The target is a bacterial YCII-related domain-containing protein.

Target sequence: MYFLVLLQLLPDAPADVPAHEPFIDSLIERHLVLLGGGFGSEPVDGVIGGYLLHVTDQAQAEAIVATDPYLTSGACTATITHWDLVGIDREAIDHDFD

Starting nanobody, numbered sequentially along the chain: QVQLQESGGGLVQAGGSLRLSCAASGNVDGIRFMGWYRQAPGKERELVASIFNSGSIDYADSVKGRFTISRDNAKNTVYLQMNSLKPEDTAVYYCAALHGEEHPYNPGQYTLTYYWGQGTQVTVSS

Predicted complex (target, then binder):
Amino acid sequence: MYFLVLLQLLPDAPADVPAHEPFIDSLIERHLVLLGGGFGSEPVDGVIGGYLLHVTDQAQAEAIVATDPYLTSGACTATITHWDLVGIDREAIDHDFD
Amino acid sequence: QVQLQESGGGLVQAGGSLRLSCAASGNVDGIRFMGWYRQAPGKERELVASIFNSGSIDYADSVKGRFTISRDNAKNTVYLQMNSLKPEDTAVYYCAALHGEEHPYNPGQYTLTYYWGQGTQVTVSS
Repeated sequence: MYFLVLLQLLPDAPADVPAHEPFIDSLIERHLVLLGGGFGSEPVDGVIGGYLLHVTDQAQAEAIVATDPYLTSGACTATITHWDLVGIDREAIDHDFD
Repeated sequence: QVQLQESGGGLVQAGGSLRLSCAASGNVDGIRFMGWYRQAPGKERELVASIFNSGSIDYADSVKGRFTISRDNAKNTVYLQMNSLKPEDTAVYYCAALHGEEHPYNPGQYTLTYYWGQGTQVTVSS
């Protein structure tokens, strides 16, 4: 199953939030994430970015998001939405990400 | 919308024991898991133990075999039994609850939010 996770920045987010990349790297190594990204320099309606999980069920998705340093630091809330993945184009993926 | 009340911290000698309690109130039906985090001076907050609604339990490697998390569902309370305490266990311990709420207008969209207790000091003297 696939779950879209969007990270929404809280108004009182601390200035010293831990780096997000080690968390995402651990998911890649465990084959639990399909893709992730951010909205550059400015949030879009408070959303700073997100990632697409590849997991067994919503309980596993919630368990993973529970460990996200953006949540545990108090910087963000997260929305989780089931995503029915209907296709992927492997040829559109930049070789720099493989 | 969730309030967490911690108790049970204090000063203890190395090798001793403490039991922490955390009672949840407010919108408790949405709680997905509860757990304990700790933060020592100059360090990042770290997970110690968690218990999910499924009954699944996780521990940090540094506390496995010494700490036990348990839950009383009737009281919406979690406990952390801390045995064989070491000076490196000295920290402020925070109760945490991860709350999930379905969006009122977008079915299948859930918002996850952490709620935190005020923290309780645990000091282990050598």

All structures and binding changes here are computed predictions rather than measurements.

## Candidate 1: Y110V

What happens when the binder's CDR3 tyrosine Y110 becomes a smaller, branched valine?

Prediction: Y110V is superior to the start by the score and becomes the incumbent. The tyrosine lies against target Q58, whereas valine meets target E62 and I80 and keeps the backbone hydrogen bond to I80. Nearby, binder G108 gains a backbone bond to target H82, and binder Q109 and T111 engage target T79, although binder F33 loses its packing against target A66. Valine favors an extended backbone, which may help the loop pair with the target's strand.

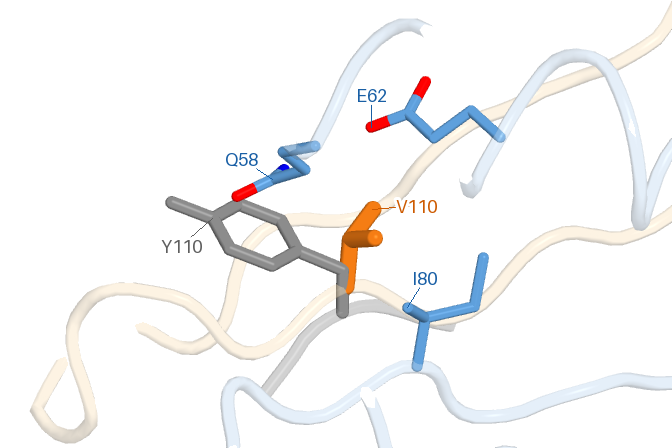
Y110V beside target Q58, E62 and I80, with the old side chain gray, the new one orange and target residues blue. In every panel, a dashed line is a polar contact in that particular model; only those that persist from model to model count as bonds in the text.

## Candidate 2: F52W/Q109I

How does the binder fare with tryptophan at 52 in CDR2 and isoleucine at 109 in CDR3?

Prediction: The score is about level, so the incumbent stays. W52 reaches target A63 and A66, where phenylalanine had no stable contact. I109 still touches target T81 but loses glutamine's hydrogen bond to it and the contact with T79. Binder G108 and V110 also lose contacts, so gains and losses may cancel.

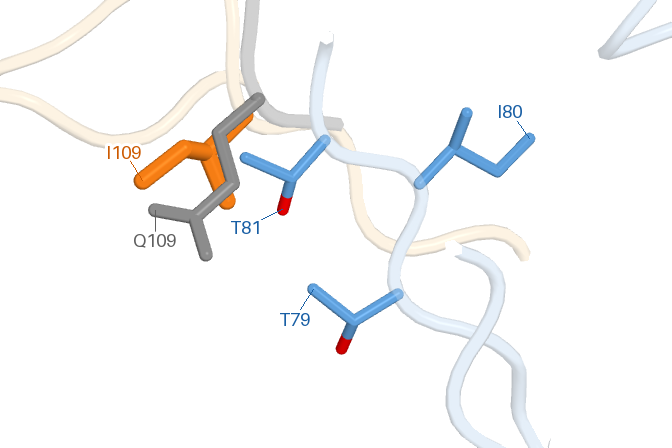
Q109I with target T79, I80 and T81.

## Candidate 3: S56T

Does adding a methyl group to binder S56 in CDR2 matter?

Prediction: S56T roughly ties with the incumbent and is not kept. Neither serine nor threonine touches the target consistently, which probably explains the indifference.

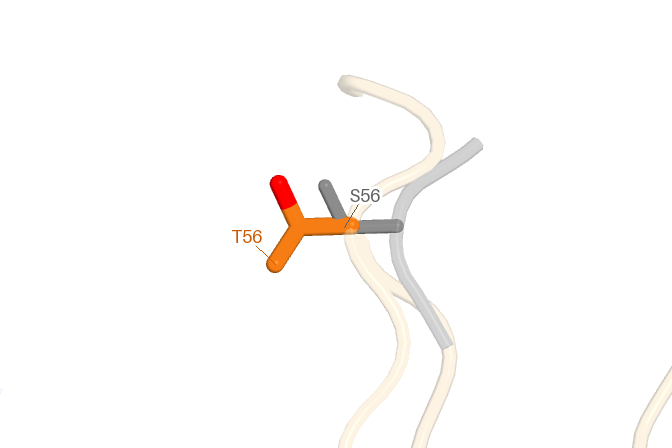
S56T, with no target residue near enough to draw.

## Candidate 4: R32P/G108S

What follows from proline at binder position 32 in CDR1 and serine at 108 in CDR3?

Prediction: By the score, this pair is inferior, and it is dropped. Proline touches target E62 but cannot replace arginine's salt bridge to it. S108 preserves glycine's backbone bond to target H82. Binder F52 gains contacts with the target's helix, while binder V110 and T111 lose some of theirs. The missing charge is a plausible cause, though neither mutation is isolated.

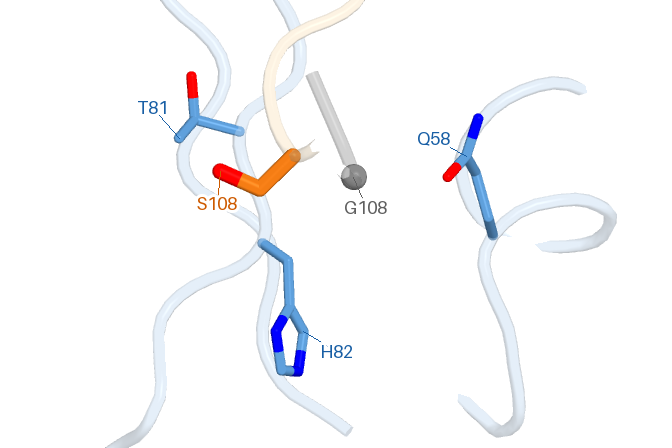
G108S with target Q58, T81 and H82.

## Candidate 5: L98W/Y114L

What if the binder's CDR3 gains bulk at 98 and sheds it at 114?

Prediction: The candidate is far inferior by the score and is discarded. In the incumbent, L98 rests on target A66, while Y114 hydrogen-bonds to that residue's backbone and leans on target L71 and T72. No reliable bound arrangement emerges for the variant. Leucine cannot supply tyrosine's hydroxyl, and tryptophan might crowd the helix, but both explanations are inferences.

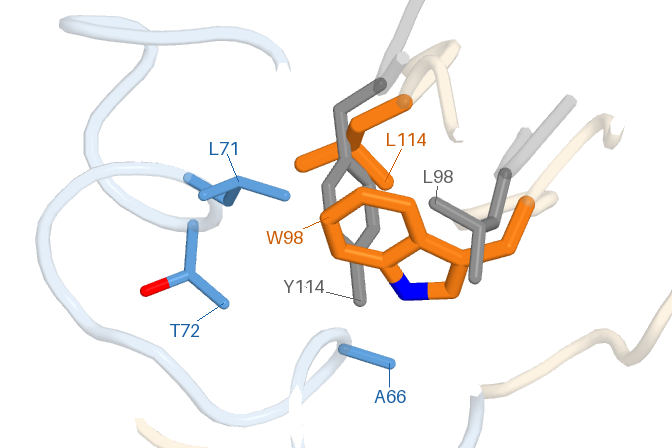
L98W/Y114L with target A66, L71 and T72.

## Candidate 6: R32G/L112F

How do glycine at binder position 32 and phenylalanine at 112 in CDR3 compare with the incumbent?

Prediction: They are far inferior by the score, and neither is kept. The complex cannot be modelled with confidence. Glycine removes the side chain that pairs with target E62, and a rigid ring may not fit where L112 nestles among target E62, V65 and I80. Either could be responsible.

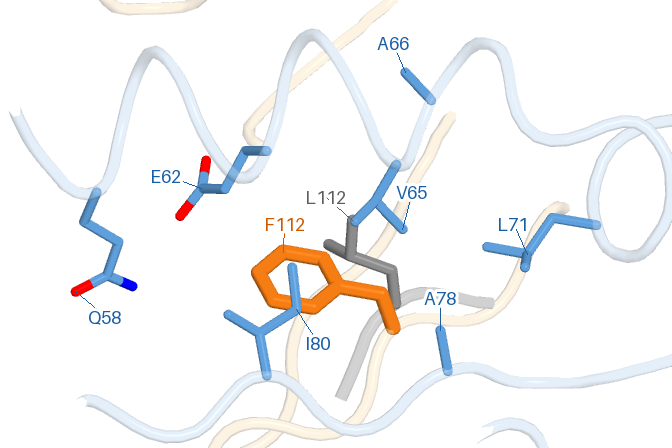
L112F amid target residues including E62, V65, A78 and I80.

## Candidate 7: F52W/L98Y

What does tryptophan at binder position 52 do alongside tyrosine at 98?

Prediction: Far superior by the score, F52W/L98Y becomes the incumbent. Leucine touched only target A66, but tyrosine lies against both E62 and A66 and hydrogen-bonds to their backbone. W52 adds a contact with target A63 that phenylalanine lacked, and binder framework residues Y37 and E44 meet target T72 and P18, respectively. The helix's small alanines plausibly leave room for aromatic rings and access to the backbone. The gain belongs to the pair.

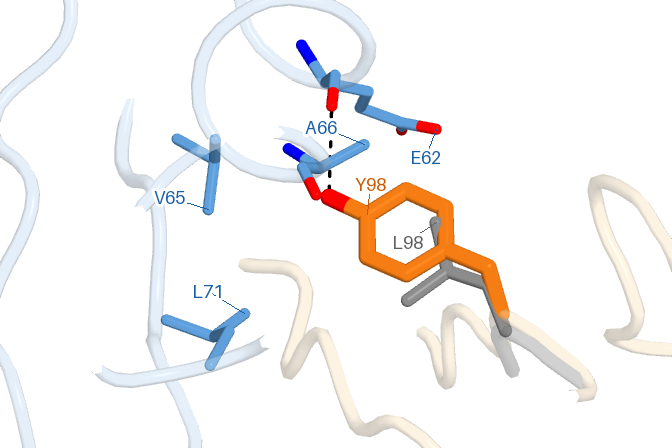
L98Y with target E62, V65, A66 and L71.

## Candidate 8: N53S

Does shortening binder N53 in CDR2 to serine change anything?

Prediction: The score is essentially unchanged, and the incumbent stands. Neither residue has a lasting target contact. The framework contacts of binder Y37 and E44 disappear, and binder E102 comes near the like-charged target E62, yet these shifts do not show in the outcome.

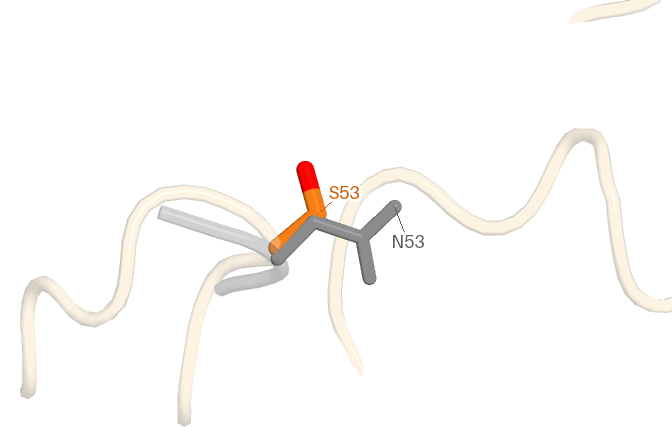
N53S, with no target residue close enough to show.

## Candidate 9: W52D/Y98S

What happens when the binder's rings at 52 and 98 give way to small polar side chains?

Prediction: The result is far inferior by the score and is set aside. It yields no dependable pose. Aspartate and serine are probably too short to replace W52 against target A63 and Y98 against target E62 and A66, and aspartate also brings negative charge toward a helix bearing glutamate.

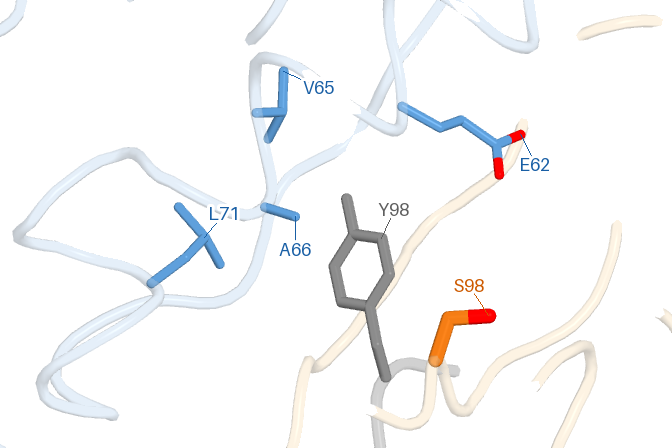
Y98S with target E62, V65, A66 and L71.

## Candidate 10: F33M/S54D

How does the binder respond to methionine at 33 in CDR1 and aspartate at 54 in CDR2?

Prediction: This candidate is superior by the score and takes over as incumbent. F33 only grazed target A66, and M33 has no persistent contact, nor does either residue at 54. Binder W52 now reaches target A66 as well as A63. The mutations may let that ring settle, but their own contacts do not explain the gain.

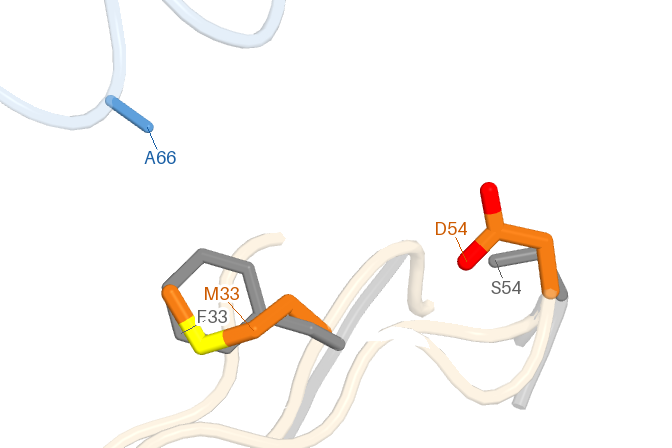
F33M/S54D with target A66.

## Candidate 11: Y98L

What if binder position 98 alone returns to leucine?

Prediction: Y98L is inferior by the score, so tyrosine stays. Leucine still touches target A66 but gives up the packing against E62 and the hydrogen bonds to the helix backbone. Binder T111 regains a bond to target T79, apparently without making up the difference. This single mutation isolates a contribution from tyrosine, probably through its reach and hydroxyl.

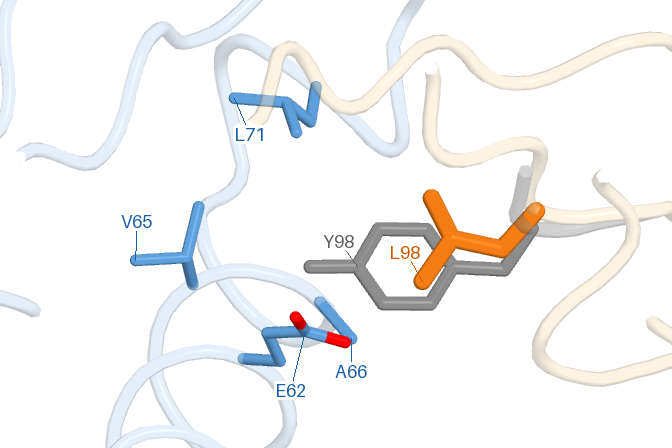
Y98L with target E62, V65, A66 and L71.

## Candidate 12: M33A/Y98L

How does leucine at binder position 98 fare with alanine at 33?

Prediction: The incumbent holds, as the pair is inferior by the score. Neither methionine nor alanine at 33 engages the target steadily, and L98 again retains only target A66. Binder V110 picks up target E62 and binder T111 bonds to target T79, but the loss of tyrosine seems to dominate.

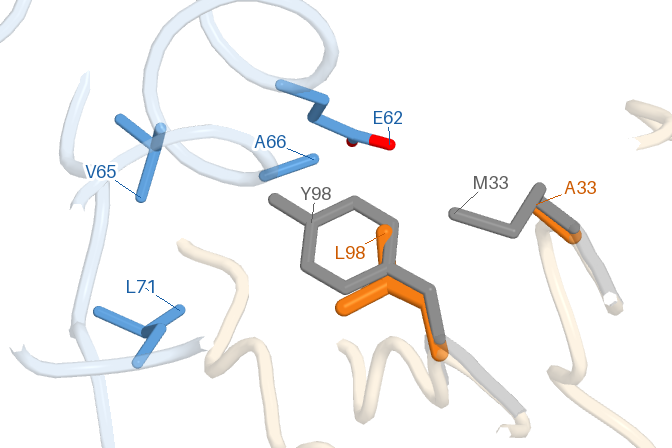
M33A/Y98L with target E62, V65, A66 and L71.

## Candidate 13: Y98M/Q109T

What comes of a flexible methionine at binder position 98 and threonine at 109?

Prediction: By the score the combination is far inferior, and it is not adopted. Methionine touches target A66 but lacks tyrosine's hydrogen bonds and its contact with target E62. T109 packs against and hydrogen-bonds to target T81, which glutamine only brushed, and binder T111 meets target T79. Binder V110, however, loses its packing against target I80. Losses at both helix and strand may add up, though the contacts do not clearly explain so large a drop.

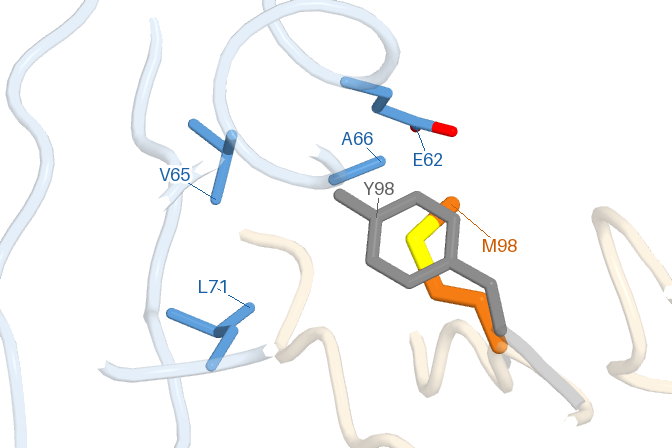
Y98M with target E62, V65, A66 and L71.

## Candidate 14: Y98L/H99W

What about leucine at binder position 98 with tryptophan next door in CDR3?

Prediction: This variant is inferior by the score and is left behind. W99, like the histidine it replaces, finds no regular partner on the target. L98 keeps target A66 but loses tyrosine's other interactions, so a neighboring ring appears to be no substitute.

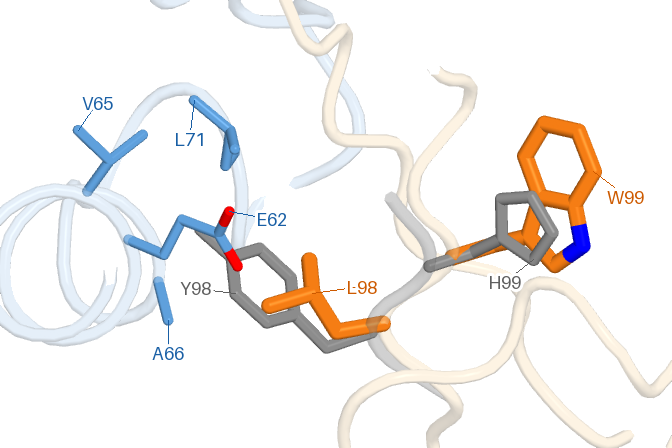
Y98L/H99W with target E62, V65, A66 and L71.

## Candidate 15: R32N

What is the effect of replacing binder R32 with neutral, polar asparagine?

Prediction: R32N is inferior by the score, and arginine remains. The salt bridge to target E62 becomes a hydrogen bond, and binder G108 loses its backbone bond to target H82. Consistent with the candidates carrying proline or glycine here, this suggests that arginine's charge and length matter.

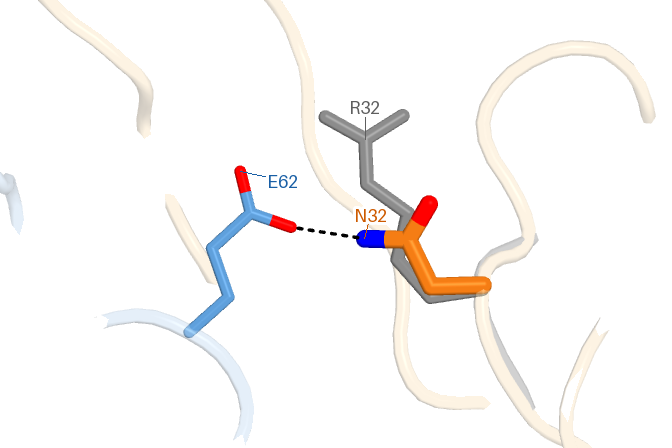
R32N with target E62.

## Candidate 16: G108R/L112E

How do charged residues fare in the binder's CDR3, with arginine at 108 and glutamate at 112?

Prediction: They are far inferior by the score, leaving the incumbent in place. No trustworthy pose is found. In the incumbent, G108 and L112 form backbone bonds with target H82 and A78, respectively. Glutamate at 112 would put a negative charge against nonpolar target V65 and I80 and beside acidic E62. That is a likely penalty, although arginine may contribute too.

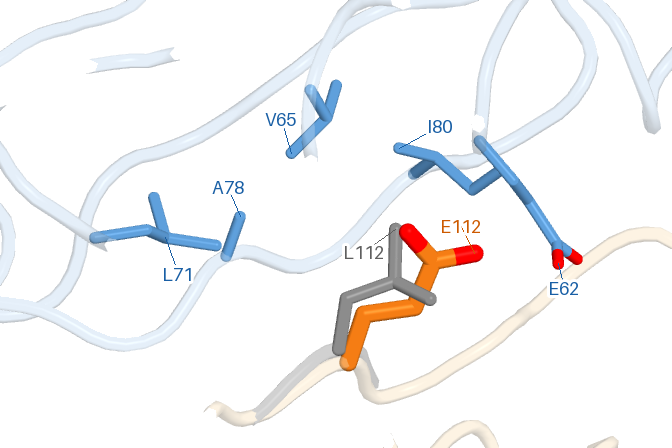
L112E laid onto the earlier design's pose, with target E62, V65, L71, A78 and I80.

## Which design comes out ahead?

The final incumbent carries F33M/F52W/S54D/L98Y/Y110V. It is far superior to the start by the score, and its interface is predicted with confidence.

Final sequence: QVQLQESGGGLVQAGGSLRLSCAASGNVDGIRMMGWYRQAPGKERELVASIWNDGSIDYADSVKGRFTISRDNAKNTVYLQMNSLKPEDTAVYYCAAYHGEEHPYNPGQVTLTYYWGQGTQVTVSS

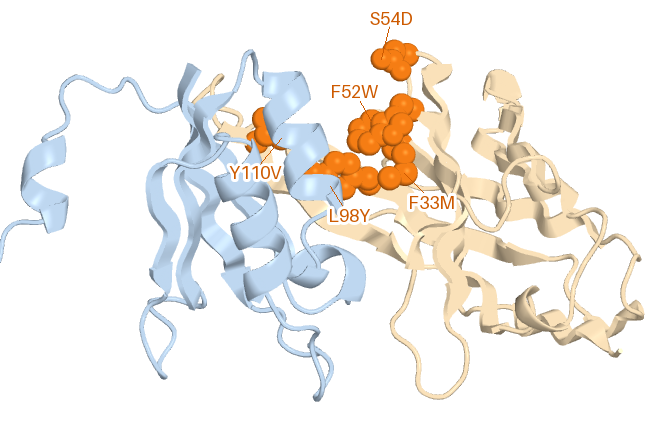
The whole final complex, with the target pale blue, the binder pale orange and side chains that differ from the start as orange spheres.

## What does this target want from a binder?

Along the target's strand, the predictions favor backbone pairing from binder G108, V110 and L112 to target H82, I80 and A78, with compact valine at 110 and aliphatic leucine at 112.

On the helical surface, they favor aromatic rings and a positive charge. Binder Y98 and Y114 combine packing with hydrogen bonds to the target's backbone, binder W52 covers target A63 and A66, and binder R32 pairs with target E62. Binder framework residues Y37 and W116 add contact with target T72. Single mutations support R32, Y98 and V110, while the evidence for W52, L112, Y114 and M33/D54 comes from pairs.

The predictions disfavor removing the binder's charge at 32 or its tyrosine at 98. Pairs that put phenylalanine or glutamate at 112, leucine at 114 or aspartate at 52 are also expected to bind much less well. Conservative changes at binder positions 53 and 56, which lack stable target contacts, make little predicted difference.